Researcher: The target is a bAvd-like domain-containing protein from Paraburkholderia, possibly just one domain of it. What surface does the binder cover?

Modeller: A mostly helical face with adjoining loops, mixing charged, aromatic and aliphatic side chains. All structures and binding outcomes here are computed, not measured.

Researcher: The target sequence is MALHTTLPIYRAAEDLLAVVTDVVANTQRDFKRLIGERIITCCVDIIDCVYLANVAQDKTPHLVKMIARLNTINSLIRHGMNTRKIHGKAYGRVVELTTSIGKQANGWKKSAGNRPLHGGQGFHG

The starting nanobody, numbered sequentially along its chain, is QVQLQESGGGLVQAGGSLRLSCAASGNISSLVVGGWYRQAPGKEREFVAGIGQRTTSYADSVKGRFTISRDNAKNTVYLQMNSLKPEDTAVYYCAALSAYSNSLYWGQGTQVTVSS

Co-folded model of the target and the binder:
Amino acid sequence: MALHTTLPIYRAAEDLLAVVTDVVANTQRDFKRLIGERIITCCVDIIDCVYLANVAQDKTPHLVKMIARLNTINSLIRHGMNTRKIHGKAYGRVVELTTSIGKQANGWKKSAGNRPLHGGQGFHG
Amino acid sequence: QVQLQESGGGLVQAGGSLRLSCAASGNISSLVVGGWYRQAPGKEREFVAGIGQRTTSYADSVKGRFTISRDNAKNTVYLQMNSLKPEDTAVYYCAALSAYSNSLYWGQGTQVTVSS
């Protein structure tokens, strides 16, 4: 079975969790509890989605979920920046990673839906 | 080195239930996904179910009948198989994905036989 754990998206997802963990650890207690934990949970969900897309027969639900979690992270991190709970440098680093993951997830989703017909099984019923 | 040990297989009548267990031991800290695959005679090994840290995935043929779960304290992944059909007859293999080695580890397999 071919595994995708060497893909850049896997590394980016692990890096995102590491960055978010550090960013959230440096926020005040109430923000950490109310918003920060949710951001971390989204990062864990993204990692799950990468791995499950790698092994599952139907990859699309996991890739769609991954994209949704990225949008949630972006919304919450922007809220943190706008309310001055998260430094602009930290915001920028997180968005750089979520953007990279998003591009890769969309490409993977397109590839999973557009499998070539010349290779065997495309028109077999 | 990771070792996976399946248990819980056996013979069961159609409509019955079985619960498979997969206990992991050794250098398991890098394991990120647990799963179950099955192989019927003359067929290729196929995905049944997978479980990450917070999410699960199922093959279409088992959705609604099988449930994957984990007990992190015991380093064990379970497959609850309900409403079993003769088509479910196969050797069931536990699998685990290691992030560190980018390797998929396999157990030795456990036979599940569903009689009419």

What happens with Gln53 to Leu in CDR2, plus Asn102 to Ile and Leu104 to Asp in CDR3?

Modeller: Predicted affinity falls. Neither this design nor the start has a reliable placement on the target, so contacts cannot explain why.

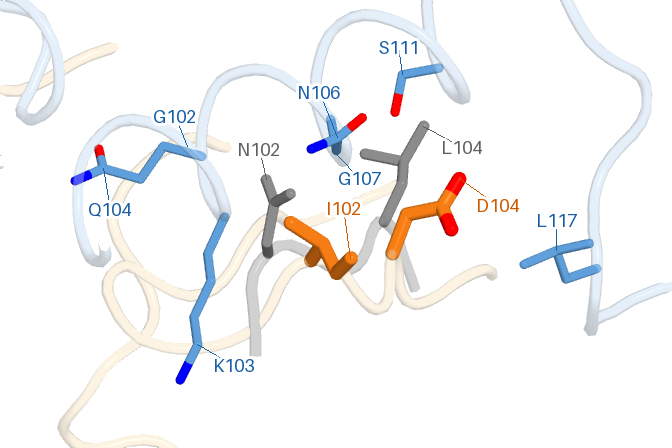
Asn102 to Ile and Leu104 to Asp near target Lys103, Gln104 and Asn106, with old side chains gray, new ones orange and target residues blue. Each close-up shows one of several predicted models, with close polar atoms joined by dashes; the text counts only contacts that most of the models share.

Researcher: What about Arg54 to Met in CDR2?

Modeller: It scores below the start. A positive charge is removed, but the placement stays uncertain, leaving no contacts to interpret.

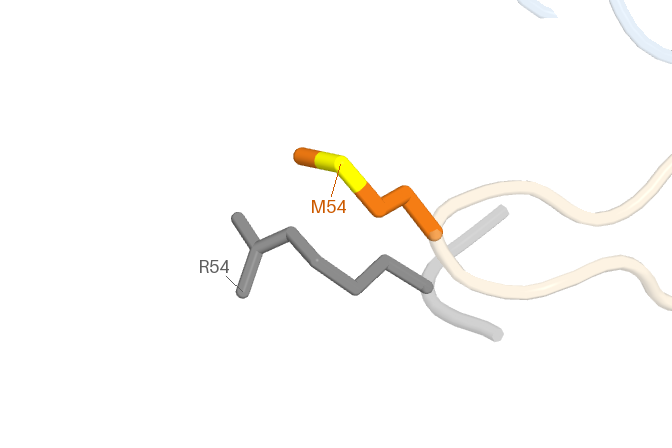
Arg54 to Met, with no target residue near enough to draw.

Researcher: And Thr55 to Leu in CDR2 with Leu97 to Phe in CDR3?

Modeller: Predicted binding is far stronger, and a defined complex emerges. Leu55 lies against target Asp45 and Asp48, and its backbone hydrogen-bonds to Asp48. Phe97 meets target Tyr51 and Asn54. Both larger side chains plausibly bury more surface, though this design cannot divide the credit. It becomes the running best.

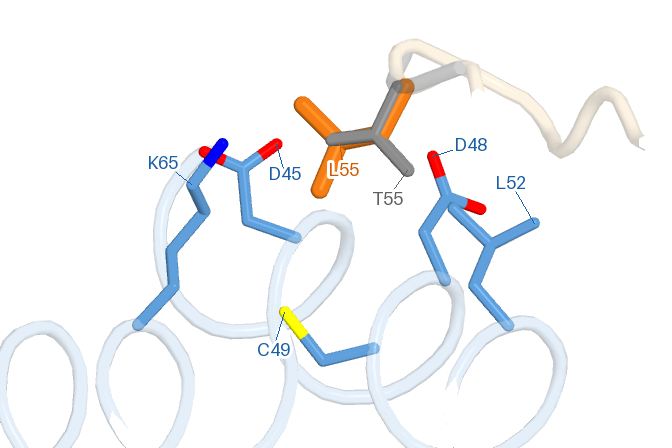
Thr55 to Leu beside target Asp45, Asp48, Leu52 and Lys65.

Researcher: How does Leu104 to Asp fare alone?

Modeller: It scores below the running best. Leu104 only grazes target Val55, whereas Asp contacts target Ala2 and hydrogen-bonds to the backbone of Leu3. That bond may not repay the cost of taking a charge out of water here.

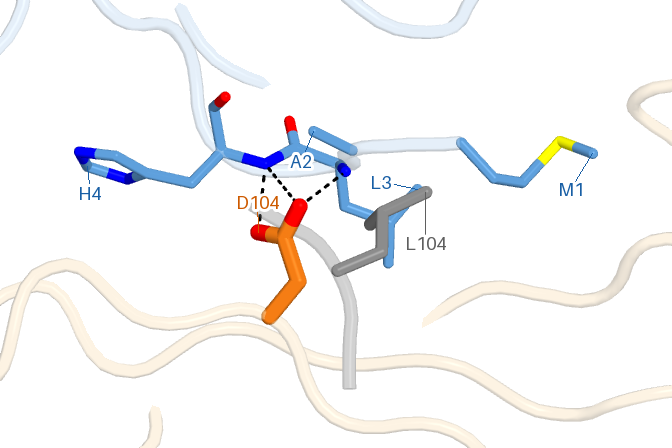
Leu104 to Asp beside target Met1, Ala2, Leu3 and His4.

Researcher: What does Arg54 to Gly do?

Modeller: Predicted affinity falls sharply. Arg54 lies along target Thr41, Val44 and Asp45, forms a salt bridge with Asp45, and bonds to Asp48 through its backbone. With Gly, the binder has no dependable position. The long, positive side chain seems to anchor CDR2 on this acidic patch.

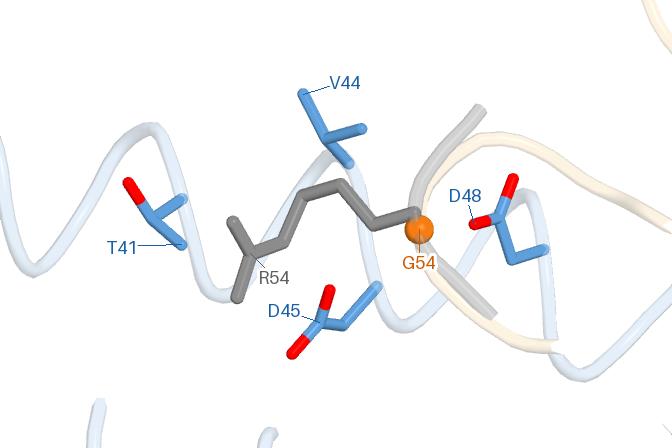
Arg54 to Gly with target Thr41, Val44, Asp45 and Asp48.

Researcher: And Val32 to Arg in CDR1?

Modeller: Predicted binding is about the same, so Val stays. Val32 just brushes target Tyr10, while Arg forms a salt bridge with target Glu14 and rests against Tyr51. Binder Ala99 loses its contact with Tyr10, which may offset the gain.

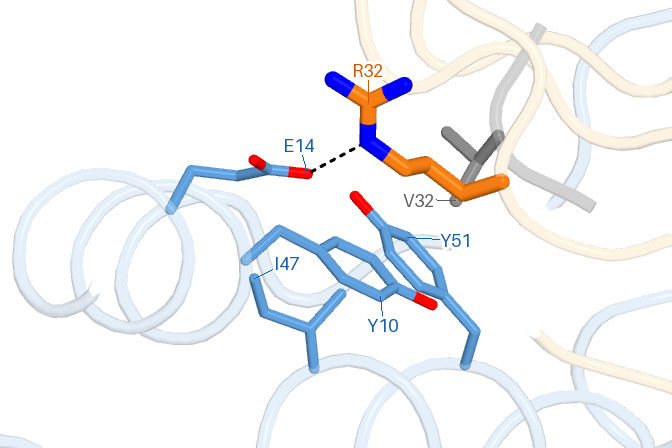
Val32 to Arg among target Tyr10, Glu14, Ile47 and Tyr51.

Researcher: What about Phe97 to Tyr?

Modeller: Predicted affinity rises, making this the running best. Phe contacts target Tyr51 and Asn54. Tyr keeps Tyr51, adds Leu3 and Val55, and hydrogen-bonds to Thr6 and Asn54. Binder Asn102 also gains a bond to Asn54. A ring with a polar group appears to suit this partly polar site.

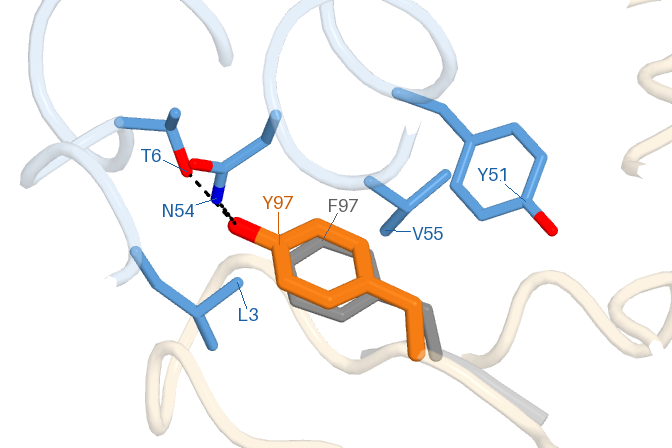
Phe97 to Tyr among target Leu3, Thr6, Tyr51, Asn54 and Val55.

Researcher: What if Leu55 goes back to Thr?

Modeller: Predicted binding is far weaker. Leu55 touches target Asp45, Asp48 and Lys65, and with Thr the complex becomes uncertain. This isolates the leucine's importance. Shorter, more polar Thr probably cannot cover the nonpolar stems of those charged side chains.

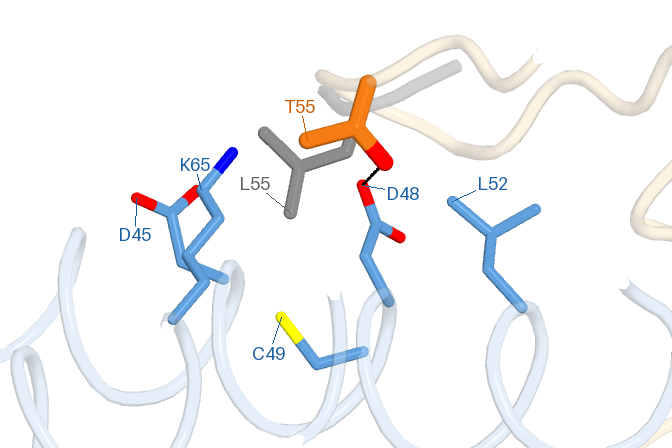
Leu55 to Thr beside target Asp45, Asp48 and Lys65.

Researcher: How about Leu55 to Val and Ala59 to Met in CDR2, with Ser103 to Thr in CDR3?

Modeller: The design scores far below the running best and has no reliable placement. Ala59 and Ser103 only skim target Gln57 and Leu3, respectively. Losing Leu55 is the likeliest cause, since Val is short and beta-branched like Thr, but it is not isolated.

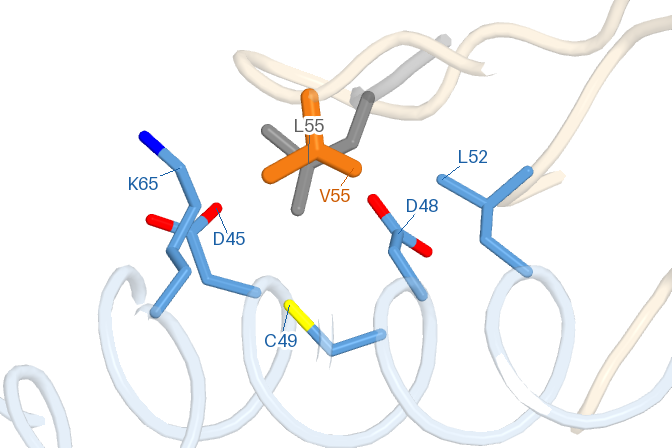
Leu55 to Val beside target Asp45, Asp48 and Lys65.

Researcher: And Ser57 to Ala in CDR2, with Tyr97 to Phe and Ala99 to Gly in CDR3?

Modeller: Predicted affinity falls steeply. Ala57 touches target Leu52 but lacks the serine's hydrogen bond to His62. Phe97 keeps only target Tyr51, and Gly99 loosens the contact with Tyr10. Binder Gly34, Tyr37 and Asn102 also lose contacts. Removing two hydroxyls and a methyl may add up to a looser fit.

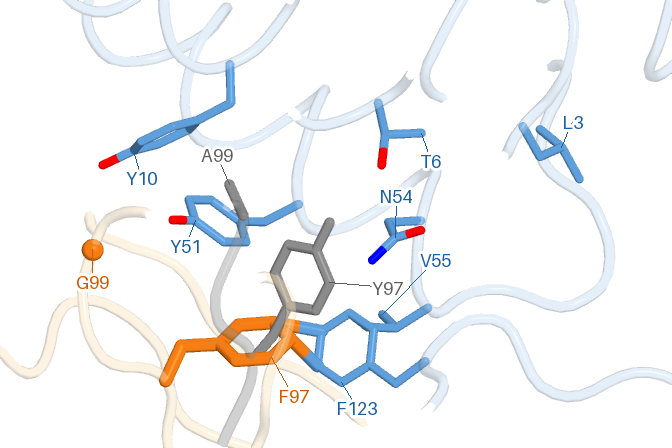
Tyr97 to Phe and Ala99 to Gly near target Thr6, Tyr10, Tyr51 and Asn54.

Researcher: What about Val33 to Gly and Gly34 to Thr in CDR1, together with Leu104 to Asp?

Modeller: Predicted binding is stronger, and all three carry forward. Val33 has no consistent contact, while Gly33 lightly touches target Tyr51. Thr34 retains the backbone bond to Tyr51, and position 104 moves from target Met1 to Leu3. Binder Tyr97 gains target His4 but loses Val55 and both hydrogen bonds. These contacts do not clearly explain the gain. Asp104 alone scored lower earlier, so its effect may depend on context, or the CDR1 substitutions may outweigh it.

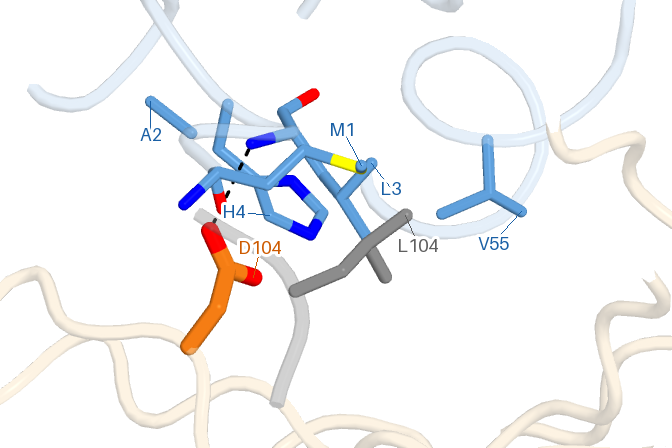
Leu104 to Asp near target Met1, Leu3 and His4.

Researcher: And Gly52 to Asn, Arg54 to Asn and Thr56 to Ile, all in CDR2?

Modeller: Predicted binding is much weaker, with no trustworthy complex. Gly52 sits lightly against target Asp48 and Tyr51, and Thr56 against Leu52 and His62. Asn54 cannot form the salt bridge to Asp45, a plausible cause, though crowding at position 52 could contribute.

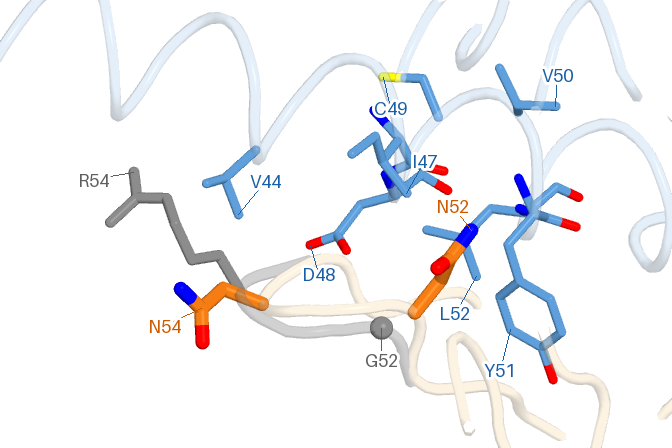
Arg54 to Asn and Gly52 to Asn near target Val44, Asp48 and Tyr51.

Researcher: What do Leu55 to Phe and Ser57 to Leu do?

Modeller: Predicted affinity falls a long way, and the placement becomes uncertain. Ser57 touches target Leu52 and bonds to His62, a bond the leucine side chain cannot make. Phe55 may also be too bulky beside target Asp45 and Asp48. Either could be responsible.

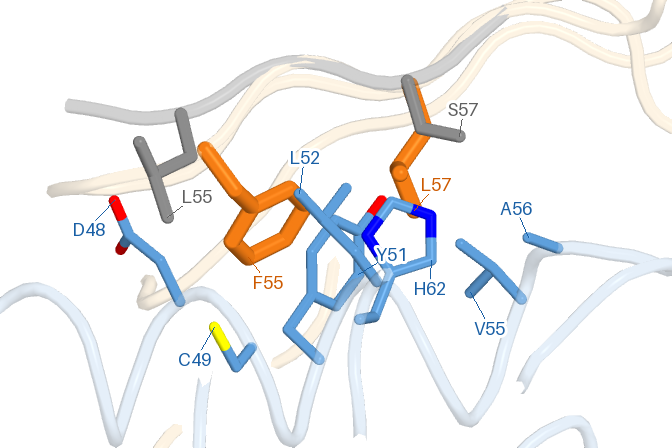
Leu55 to Phe and Ser57 to Leu near target Asp48, Leu52 and His62.

Researcher: And Tyr97 to His?

Modeller: It scores about level with the running best, so Tyr stays. His keeps target Tyr10 and Tyr51 but loses His4, while binder Val32 gains target Ile47. A smaller polar ring seems adequate here.

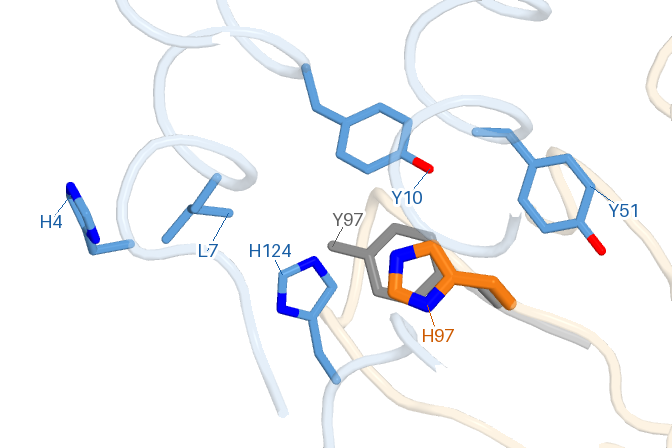
Tyr97 to His near target His4, Tyr10 and Tyr51.

Researcher: How about Val32 to Leu with Leu55 to Phe?

Modeller: This scores far below the running best. Leu32 keeps target Tyr10 and trades Tyr51 for Ile47. Phe55 retains the leucine's contacts and adds target Cys49 and Lys65. However, binder Arg54 loses its contacts with Thr41 and Val44, and Ser57 loses Leu52. The ring may displace its neighbours, although the two substitutions are not separated.

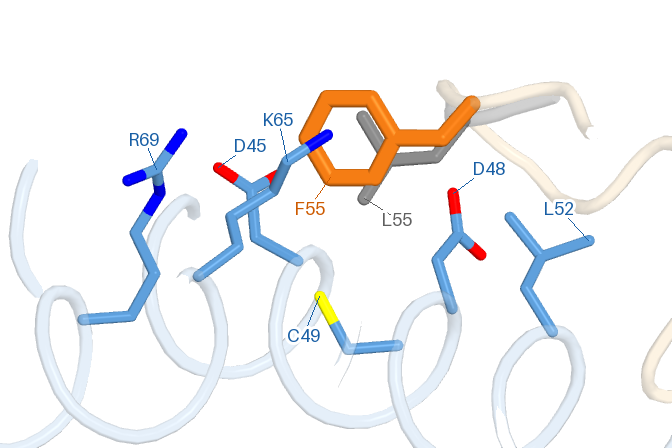
Leu55 to Phe among target Asp45, Asp48, Cys49 and Lys65.

Researcher: And Val32 to Phe, Ser57 to Ala and Asp104 to Gln?

Modeller: Predicted affinity is essentially unchanged, and the running best stands. Phe32 keeps target Tyr10, leaves Tyr51 and reaches Glu14 and Ile47. Ala57 keeps target Leu52 without the His62 bond, Gln104 loses Leu3, and binder Tyr97 loses target His4. Gains and losses may cancel, but neither the His62 bond nor Asp104 looks indispensable.

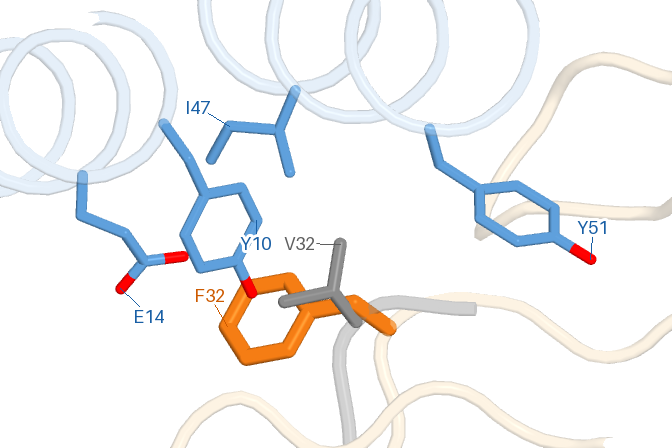
Val32 to Phe among target Tyr10, Glu14, Ile47 and Tyr51.

Researcher: What about Val32 to Ile, Leu55 to Phe and Ala99 to Asp?

Modeller: Predicted binding is far weaker, and the binder has no settled position. Val32 and Ala99 both lie against target Tyr10, where a charged Asp might fit poorly. Phe55 again accompanies a large drop, though always with other substitutions.

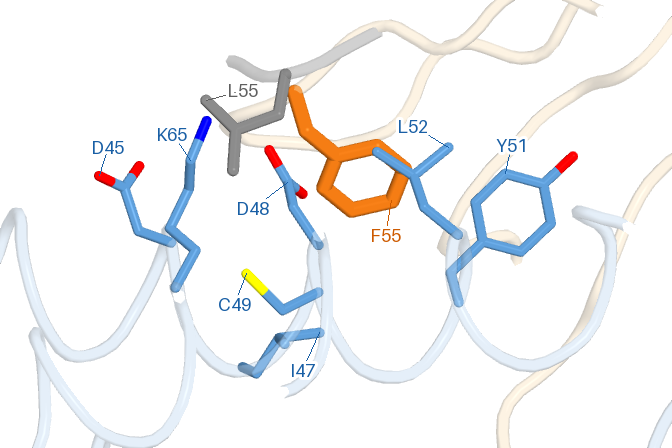
Leu55 to Phe near target Asp45, Asp48 and Lys65.

Researcher: Which design is best overall?

Modeller: The one carrying Val33 to Gly, Gly34 to Thr, Thr55 to Leu, Leu97 to Tyr and Leu104 to Asp. It scores far above the start, with a confidently predicted interface.

Its sequence is QVQLQESGGGLVQAGGSLRLSCAASGNISSLVGTGWYRQAPGKEREFVAGIGQRLTSYADSVKGRFTISRDNAKNTVYLQMNSLKPEDTAVYYCAAYSAYSNSDYWGQGTQVTVSS

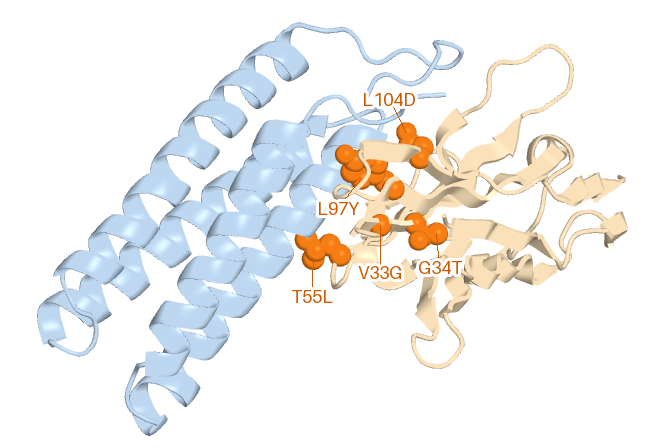
The whole complex, with the target pale blue, the binder pale orange and side chains that differ from the start as orange spheres.

Researcher: So what does this target want from a binder?

Modeller: The predictions favor a CDR2 anchor at target Asp45 and Asp48: long, positive Arg54, medium-sized hydrophobic Leu55, and backbone bonds from binder residues 53 to 55. They also favor a polar aromatic, Tyr or His, at position 97 against target Tyr10 and Tyr51, with the CDR1 backbone bonding to Tyr51. Framework Tyr37, Arg45, Phe47 and Trp106 extend the modelled interface over target Met1, Leu3, Val55 and Phe123.

Binder positions 32, 57 and 104 look more tolerant, depending on context. The predictions argue against shortening or neutralizing Arg54, against Thr at 55 and, less certainly, against Val or Phe there. An added contact is a poor guide if neighbouring residues lose theirs.